# Redesigning a three-helix binder against HigA, one mutation at a time

The target is the HTH-type transcriptional regulator / antitoxin HigA from Bacteroidota, and the binder is an 88-residue miniprotein. HigA is the antitoxin half of a bacterial toxin–antitoxin pair. Every structure and every binding outcome below was computed by a structure prediction model; no assay was run.

Target sequence: MDKLPFTVIKTEAQYNDYCTQLEALVMIKKKTPVQQDTIELITLLIEKWDEAHNSFSHAGPIEILRYLMQENNLRSVDLVALLGISKSLLSDILNYRRGLSKDMVRKLAGHFKVSQEVFNRPYALKGNAPTAVNKPLLEANKGIAQHN

Starting binder sequence: MDDESAIRVLYRRVKQRLARYMASGEDPSEGIRVAKVLIPLIREALDEALASEDPEERERRVERFERYLDGAEWLLHAFIALAARRRR

Predicted starting complex, target first:
Amino acid sequence: MDKLPFTVIKTEAQYNDYCTQLEALVMIKKKTPVQQDTIELITLLIEKWDEAHNSFSHAGPIEILRYLMQENNLRSVDLVALLGISKSLLSDILNYRRGLSKDMVRKLAGHFKVSQEVFNRPYALKGNAPTAVNKPLLEANKGIAQHN
Amino acid sequence: MDDESAIRVLYRRVKQRLARYMASGEDPSEGIRVAKVLIPLIREALDEALASEDPEERERRVERFERYLDGAEWLLHAFIALAARRRR
């Protein structure tokens, strides 16, 4: 038996190689049936790897906020002062227990000199108790941003 | 012609690379390149969906690919904006 051209992905190098092959194949304008089958197979293999290794990756507003804090050497106390909020509320925001208000988005975008849209993407929250106060609601049935 | 599956995989790859860039500062150029490849693929799929003869299938596919396009454009914008700040 000849060696299989594709196997279950076991290494990051193999994963990156399969992703590169997928990119090349999808750019072919008129695909042969073999090329189409190859795309389908590689896609399944990559998705299996992603489920095991990338389900935790989330590129959304809180990850961007943490990055900008680190890039600018800002500590939590600095953000408390910037936003005019309590330490406990900031901790809740950074740990996905509370969302960002419109006022916070404006202040963050202004301070970091980025578009407000960077912070306006929906994201899931931990915890579930609604309150009488205004807080952002994430649309649970909206598209890709909610799914792993 | 299963362009949606490939689009979904490449979309996840851009998300992953943006997250890795933010976490570890890896070179952003590959993630930005993949996002720039992804957007035309979604636009081509959207054009094909608009040509569909079945109005219900057309509406469903157009809505789905418009969502992918909006998300992919946001990812590219965020990736470039964050990388450009580092060069300042």
């Amino acid at each position: 038996m000849d060696k299989l051209p594709f196997t279950v992905i076991k290494t990051e190098a193999q994963y990156n190689d399969y992703c590169t092959q997928l990119e090349a194949l999808v750019m072919i304008k008129k695909k042969t049936p073999v090329q189409q089958d190859t795309i389908e197979l590689i896609t399944l293999l990559i998705e299996k790897w992603d489920e095991a290794h990338n389900s935790f990756s989330h590129a959304g507003p809180i990850e961007i906020l943490r990055y900008l804090m680190q890039e600018n050497n800002l500590r939590s106390v600095d953000l408390v002062a910037l936003l005019g909020i309590s330490k406990s509320l900031l901790s809740d925001i950074l740990n996905y227990r509370r969302g960002l208000s419109k006022d916070m988005v404006r202040k963050l975008a202004g301070h970091f000199k980025v578009s407000q849209e960077v912070f306006n993407r929906p994201y899931a929250l931990k915890g579930n108790a609604p309150t009488a106060v205004n807080k952002p609601l994430l649309e649970a049935n909206k598209g890709i941003a909610q799914h792993n | 012609m299963d362009d949606e599956s490939a689009i979904r995989v490449l979309y996840r790859r851009v998300k992953q690379r943006l997250a890795r860039y933010m976490a570890s500062g890896e070179d952003p150029s590959e993630g930005i390149r993949v996002a720039k490849v992804l957007i035309p693929l979604i636009r081509e799929a959207l054009d094909e969906a608009l040509a569909s003869e079945d109005p219900e299938e057309r509406e469903r596919r157009v809505e789905r690919f418009e969502r992918y396009l909006d998300g992919a454009e946001w990812l590219l914008h965020a990736f470039i904006a964050l990388a450009a700040r580092r060069r300042r």

## The site and the starting interface

The target surface combined three kinds of chemistry. Acidic residues, among them Glu12, Glu23 and Glu47, offered negative charge. Leu22, Val26, Met27 and Ile39 formed one greasy area, and Ile64, Tyr67 and Leu68 another. A loop of small residues, Ser57 to Gly60, lay in the site too, as did Arg121 and the chain's last residues.

In the starting model, binder helix 1 supplied Arg8 to Glu47, Arg20 to Glu12, and Met22 to Ala59, Glu63, Ile64 and Tyr67. Helix 2 placed Arg33 against Glu23 and Leu41 against Val26 and Met27. Helix 3 brought Asp70 to Arg121, along with Trp74, Leu82 and Arg85. This design was the first parent, meaning the best design so far, against which each trial was judged.

## Trial 1: p.Gln16Leu

Binder Gln16, in helix 1, hydrogen-bonded to target Tyr15 and lay against Asn54. The mutation put a greasy side chain of similar size in its place. The predicted outcome of p.Gln16Leu was a large loss of binding to the target, so the parent stayed. The model no longer settled on a reliable placement for the binder. Leucine cannot hydrogen-bond through its side chain, which probably counted against it beside polar neighbors.

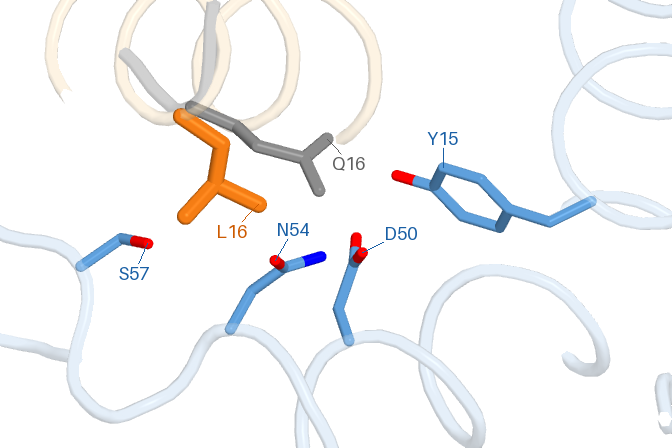
Close-up of p.Gln16Leu laid onto the parent's pose, with the old side chain gray, the new one orange, and target residues Tyr15, Asp50, Asn54 and Ser57 blue. In every panel, a dashed line is a polar contact in that particular model; the text goes by what most predictions agree on, which may be fewer bonds.

## Trial 2: p.Ala23Thr

Ala23 sat near the end of binder helix 1 and had no steady contact with the target. Threonine is slightly larger and carries a hydroxyl group. Predicted consequence of p.Ala23Thr: greatly strengthened binding. The variant became the new parent. Thr23 itself still made no steady contact. Elsewhere, binder Arg33 exchanged its salt bridge with target Glu23 for packing on Met27, and Arg85 gained packing on Phe112. These shifts do not clearly explain so large a gain.

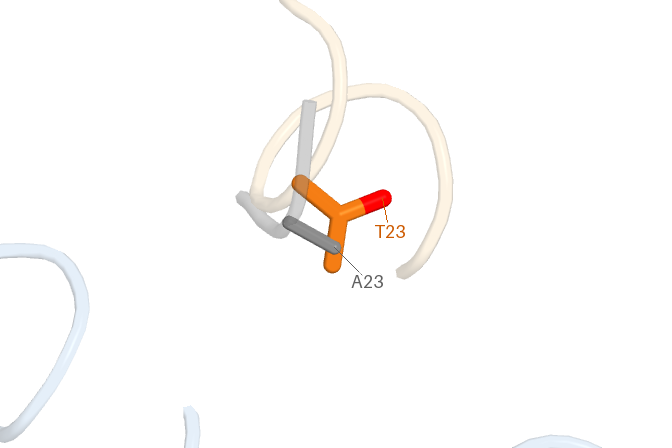
Close-up of p.Ala23Thr, where no target residue is close enough to be drawn.

## Trial 3: p.Met22Leu

Met22, in helix 1, nestled against target Ala59, Glu63, Ile64 and Tyr67. Leucine kept the greasy character but is shorter and branched. Where p.Met22Leu was made, this binder's predicted affinity slipped a long way, and the parent was retained. No dependable pose emerged. Since polarity barely changed, the likelier cause was shape: methionine's long, flexible chain may fill this spot in a way leucine cannot.

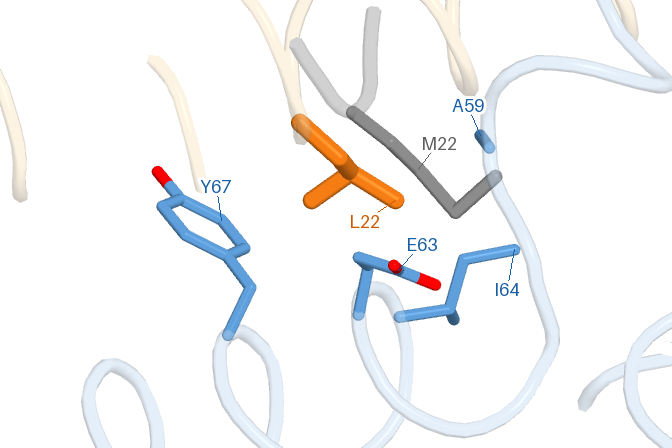
Close-up of p.Met22Leu with target residues Ala59, Glu63, Ile64 and Tyr67.

## Trial 4: p.Trp74Thr

Trp74, in helix 3, packed against target Ala59, Gly60, Ile64 and Arg121, and its side chain hydrogen-bonded to the backbone of Glu117. Threonine is far smaller and not aromatic. When introduced into this binder, p.Trp74Thr was predicted to impair binding to the target severely. The parent carried on unchanged. The model lost its confident placement of the binder, probably because threonine is too small to replace tryptophan's broad surface.

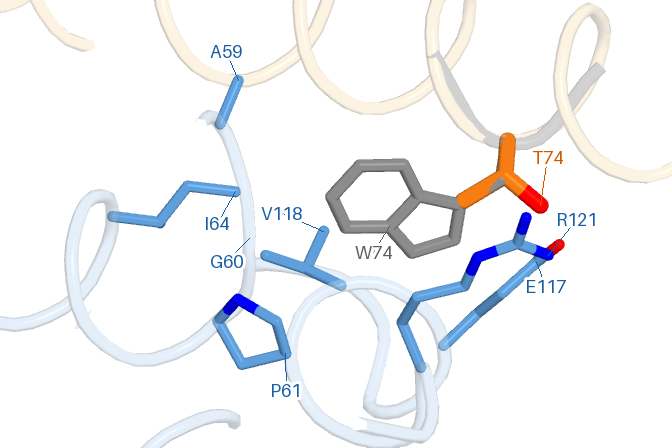
Close-up of p.Trp74Thr laid onto the parent's pose, with target residues Ala59, Gly60, Pro61, Ile64, Glu117, Val118 and Arg121.

## Trial 5: p.Arg12Lys

Arg12, in helix 1, rested against target Phe56. Lysine preserved the positive charge but replaced arginine's flat, wide head group with a simple amine. The binder bearing p.Arg12Lys was predicted to engage the target far less tightly than the parent did, and it was set aside. Lys12 still packed on Phe56, while the salt bridge between binder Asp70 and target Arg121 disappeared. That loss may have contributed, but the contacts at position 12 do not account for the size of the drop.

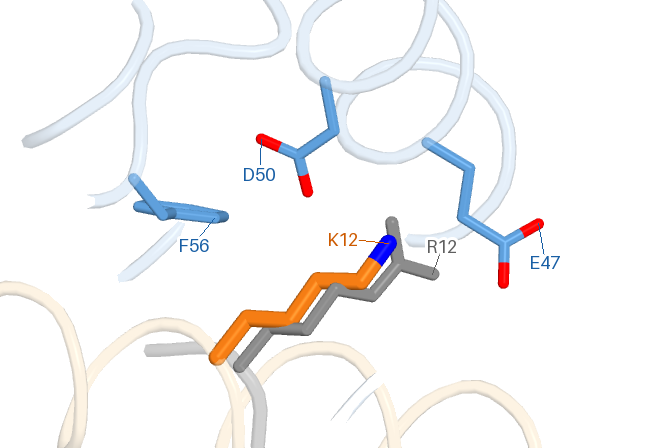
Close-up of p.Arg12Lys with target residues Glu47, Asp50 and Phe56.

## Trial 6: p.Leu82Arg

Leu82, in helix 3, was buried against target Ile64, Tyr67 and Leu68. The mutation introduced a long, positively charged side chain there. Mutation: p.Leu82Arg | predicted binding call: far weaker relative to the parent, which therefore remained in place. The modelled complex lost its definite arrangement. A charge set among greasy residues, with no acidic partner among the contacts, was probably poorly accommodated.

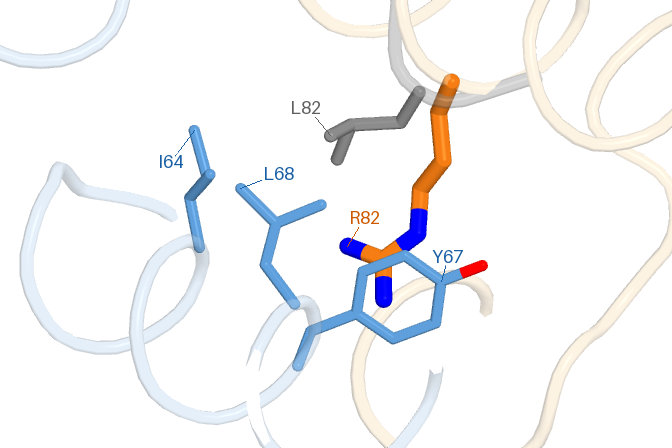
Close-up of p.Leu82Arg laid onto the parent's pose, with target residues Ile64, Tyr67 and Leu68.

## Trial 7: p.Leu75Pro

Leu75, in helix 3, only grazed target Ala59. Proline is smaller, and its ring restricts the backbone. The predicted outcome of p.Leu75Pro was a large loss of binding to the target, and the parent was kept. The model gave no trustworthy pose. With so little contact to lose, the cause was more likely within the binder: proline commonly disrupts helices, and this helix also carried Trp74 and Leu82.

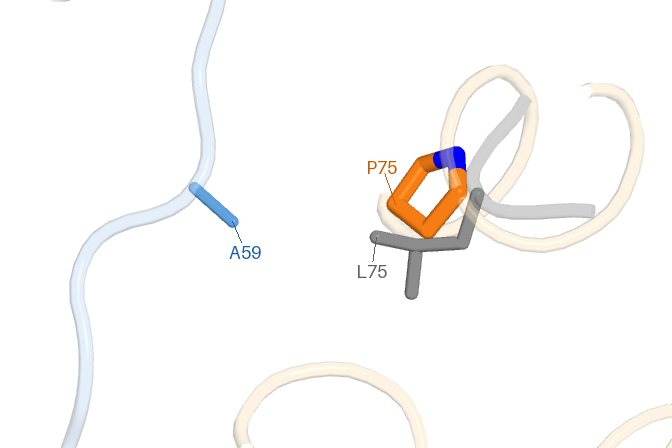
Close-up of p.Leu75Pro laid onto the parent's pose, with target residue Ala59.

## Trial 8: p.Arg13Glu

Arg13, in helix 1, hydrogen-bonded to target Asn16, packed on Cys19 and formed a salt bridge with Glu23. Glutamate reversed its charge. Predicted consequence of p.Arg13Glu: greatly weakened binding. The parent was not replaced. The binder's position became uncertain in the model. A negative side chain facing Glu23 would be expected to repel it where arginine had attracted it.

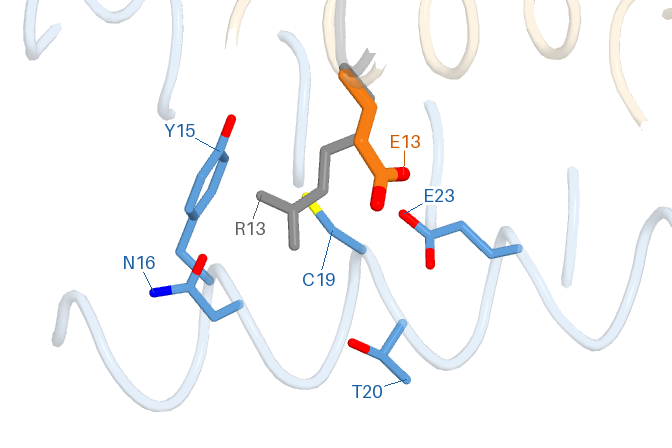
Close-up of p.Arg13Glu laid onto the parent's pose, with target residues Tyr15, Asn16, Cys19, Thr20 and Glu23.

## Trial 9: p.Ala6Trp

Ala6, near the start of helix 1, made only light contact with target Ile39 and Thr43. Tryptophan added a large aromatic ring system. Where p.Ala6Trp was made, this binder's predicted affinity climbed plainly, and the variant, which also carried Thr23, became the parent. Trp6 now packed on Leu22, Val26 and Ile39. Binder Arg33 regained its salt bridge with Glu23 but gave up Met27, and Val9 no longer packed on Thr43. The added greasy surface against three greasy residues was the likely source of the gain.

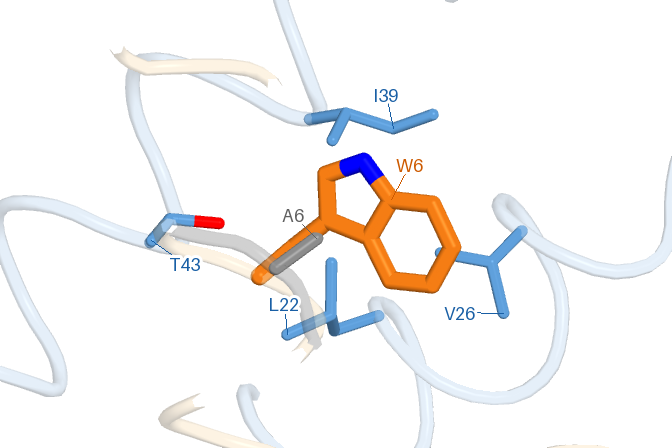
Close-up of p.Ala6Trp with target residues Leu22, Val26, Ile39 and Thr43.

## Trial 10: p.Tyr68Ser

Tyr68, in helix 3, had packed on target Ile144 in the starting model but had no steady contact in the current parent. Serine removed the aromatic ring. When introduced into this binder, p.Tyr68Ser was predicted to impair binding to the target severely, so the parent stood. The model could not place the variant with confidence. The parent's contacts offer no explanation; the ring may have mattered in some way they do not show.

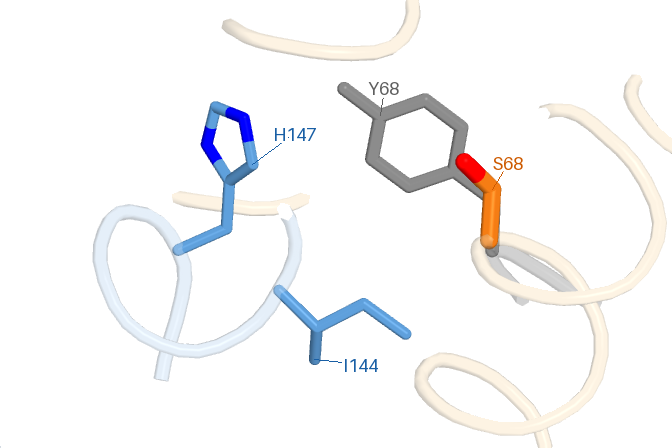
Close-up of p.Tyr68Ser laid onto the parent's pose, with target residues Ile144 and His147.

## Trial 11: p.Leu10Ala

Leu10, in helix 1, packed on target Leu22 and Val26, two of the residues that Trp6 also covered. Alanine kept the nonpolar character but removed most of the side chain. The binder bearing p.Leu10Ala was predicted to engage the target far less tightly than the parent did, and it was dropped. No convincing pose was found. The smaller side chain probably left too little greasy surface for Leu22 and Val26.

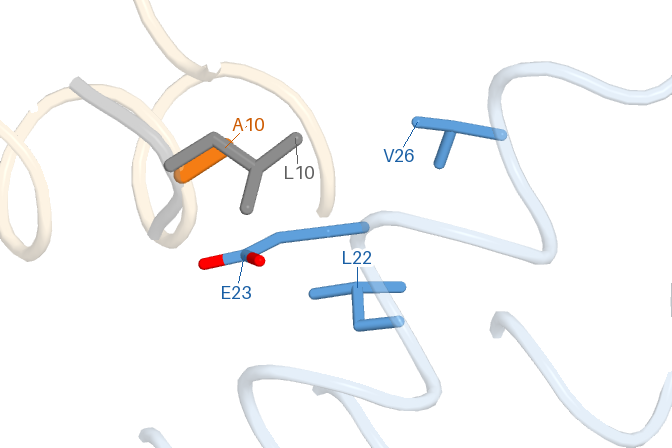
Close-up of p.Leu10Ala laid onto the parent's pose, with target residues Leu22, Glu23 and Val26.

## Trial 12: p.Met22Gln

This trial returned to Met22, still in contact with target Ala59, Glu63, Ile64 and Tyr67. Glutamine is about as long as methionine, but polar. Mutation: p.Met22Gln | predicted binding call: far weaker relative to the parent, which was retained. Again the model reached no firm placement. Leucine had kept the greasiness without the length, and glutamine kept the length without the greasiness. Together the two results suggest that this position needs both.

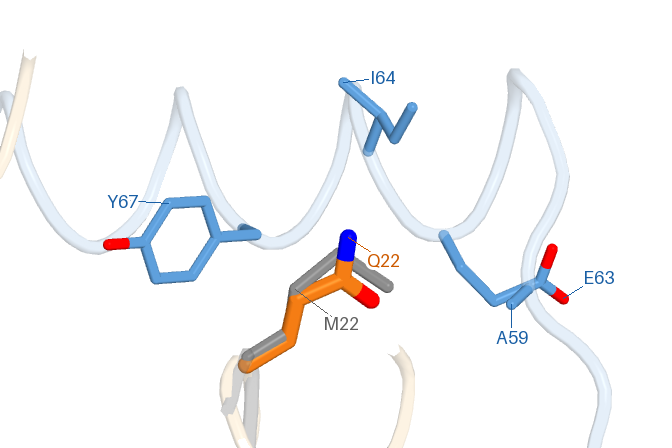
Close-up of p.Met22Gln laid onto the parent's pose, with target residues Ala59, Glu63, Ile64 and Tyr67.

## Trial 13: p.Leu10His

Leu10 was tested again, this time with a bulkier but polar ring in place of its contacts with target Leu22 and Val26. The predicted outcome of p.Leu10His was a large loss of binding to the target. The parent was unchanged. The binder's pose was once more unresolved. Size alone evidently did not rescue the position; histidine's polarity probably suited the greasy neighbors poorly.

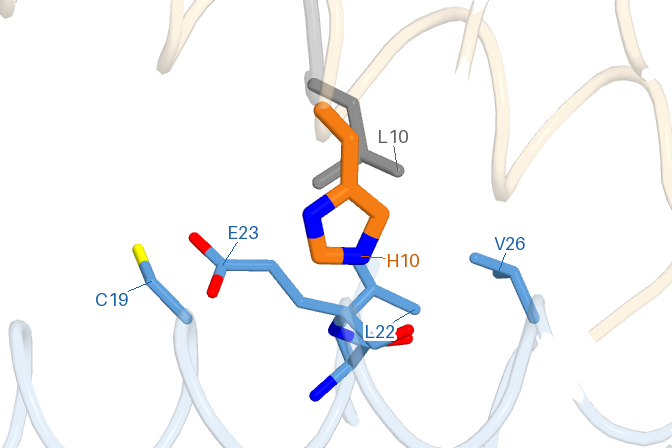
Close-up of p.Leu10His laid onto the parent's pose, with target residues Cys19, Leu22, Glu23 and Val26.

## Trial 14: p.Ser5Glu

Ser5, near the start of helix 1, lightly touched target Thr43 and Glu47. Glutamate brought a longer side chain and a negative charge. Predicted consequence of p.Ser5Glu: greatly weakened binding. The parent remained the reference. The model gave no clear docking arrangement. Repulsion between the new charge and Glu47 is a plausible reason.

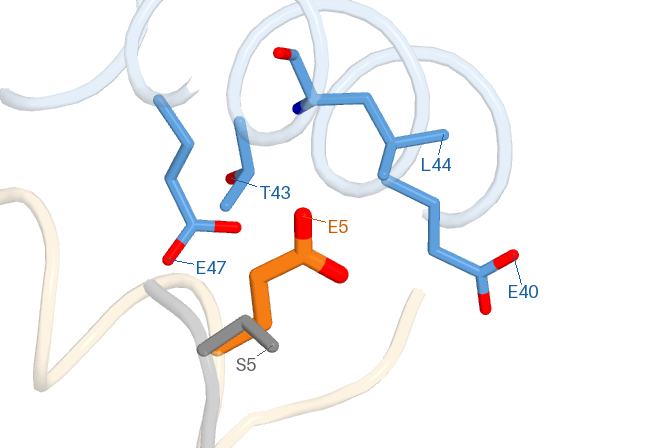
Close-up of p.Ser5Glu laid onto the parent's pose, with target residues Glu40, Thr43, Leu44 and Glu47.

## Trial 15: p.Arg8Tyr

Arg8, in helix 1, formed a salt bridge with target Glu47. Tyrosine offered an aromatic ring but no positive charge. Where p.Arg8Tyr was made, this binder's predicted affinity slipped a long way, and the parent was kept. Tyr8 found no steady partner. Other contacts also went: Leu10 with Val26, Arg17 with Glu23, and Met22 with Ala59. Losing the charge pairing with Glu47 was probably part of the problem.

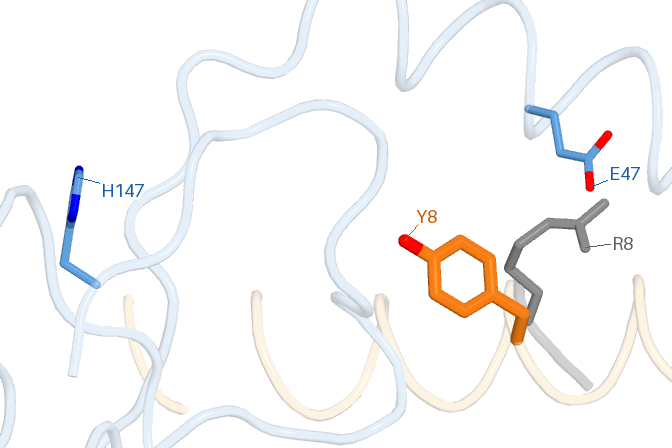
Close-up of p.Arg8Tyr with target residues Glu47 and His147.

## Trial 16: p.Tyr11Gln

Tyr11, in helix 1, brushed target Arg121, Ile144 and Asn148. Glutamine exchanged the aromatic ring for a smaller polar group. When introduced into this binder, p.Tyr11Gln was predicted to impair binding to the target, plainly but less drastically than the large losses above. The parent was retained. Gln11 held no steady contact, so the loss of the ring's surface may explain the decline.

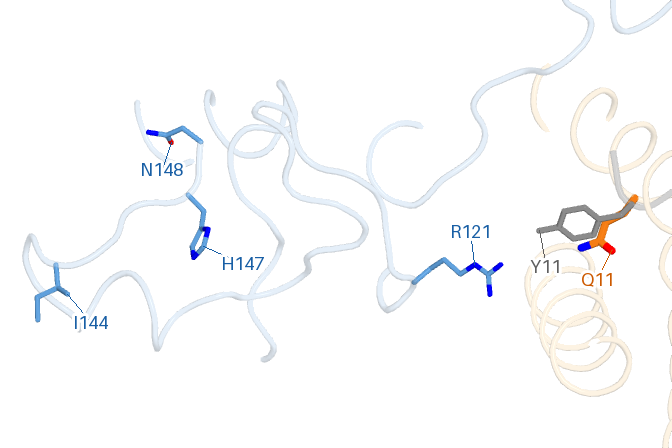
Close-up of p.Tyr11Gln with target residues Arg121, Ile144, His147 and Asn148.

## Trial 17: p.Lys15Gln

Lys15, in helix 1, lay against target Ala59. Glutamine is shorter and uncharged. The binder bearing p.Lys15Gln was predicted to engage the target less tightly than the parent did, a plain loss, and it was not carried forward. Gln15 hydrogen-bonded to target Asn141 instead of packing on Ala59. The new bond evidently did not compensate, though the contacts do not show why.

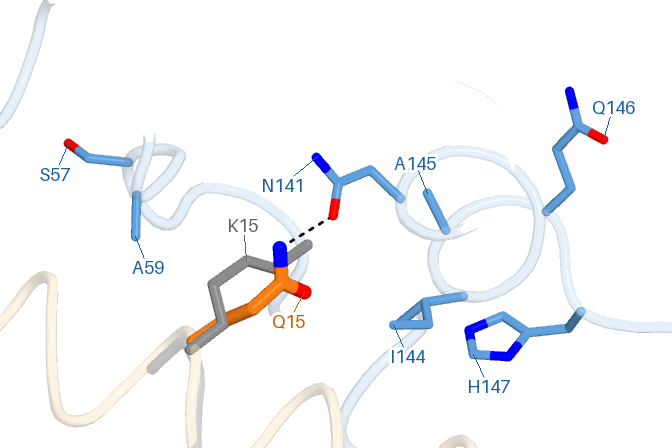
Close-up of p.Lys15Gln with target residues Ser57, Ala59, Asn141, Ile144, Ala145, Gln146 and His147.

## The final design

The best design overall was the parent from trial 9, carrying p.Ala23Thr + p.Ala6Trp. It was predicted to bind far more strongly than the starting design, and the model was confident of its interface.

Final binder sequence: MDDESWIRVLYRRVKQRLARYMTSGEDPSEGIRVAKVLIPLIREALDEALASEDPEERERRVERFERYLDGAEWLLHAFIALAARRRR

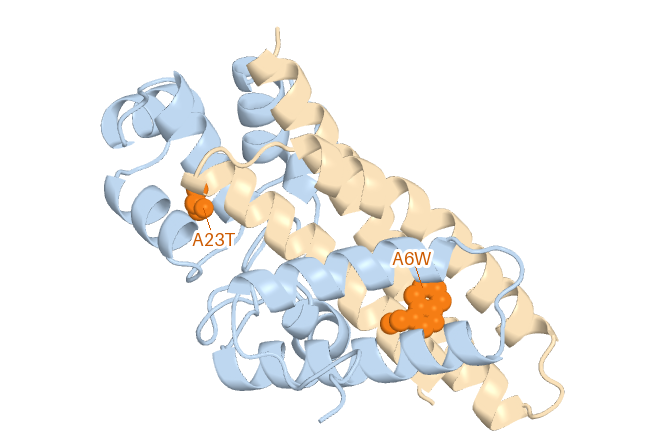
The whole final complex, with the target pale blue, the binder pale orange, and the side chains that differ from the start shown as orange spheres.

## What this target wants from a binder

The predictions favored a binder whose first helix offers greasy and positively charged side chains to matching parts of the target. Against Leu22, Val26 and Ile39, position 6 gained from a large aromatic residue, and position 10 favored leucine over both a small nonpolar residue and a polar ring. Around Ala59, Ile64 and Tyr67, position 22 favored methionine, with its length and greasiness together. Trp74 and Leu82 on helix 3 served the same region, and replacing them with a small or charged residue was predicted to be costly.

The target's acidic residues called for positive charge. Arg8 faced Glu47 and Arg13 faced Glu23; removing the first charge or reversing the second was predicted to hurt badly. Arg17, Arg20 and Arg33 paired with acidic residues in the final model too, but were never varied. Near Glu47, added negative charge at position 5 is best avoided. Gln16 appeared to need its polar group.

Some lessons remain open. Thr23 brought a large predicted gain without touching the target, and Arg12 and Tyr68 were sensitive for reasons their own contacts do not reveal. Such positions deserve testing even when they look idle, while proline inside helix 3 is best avoided.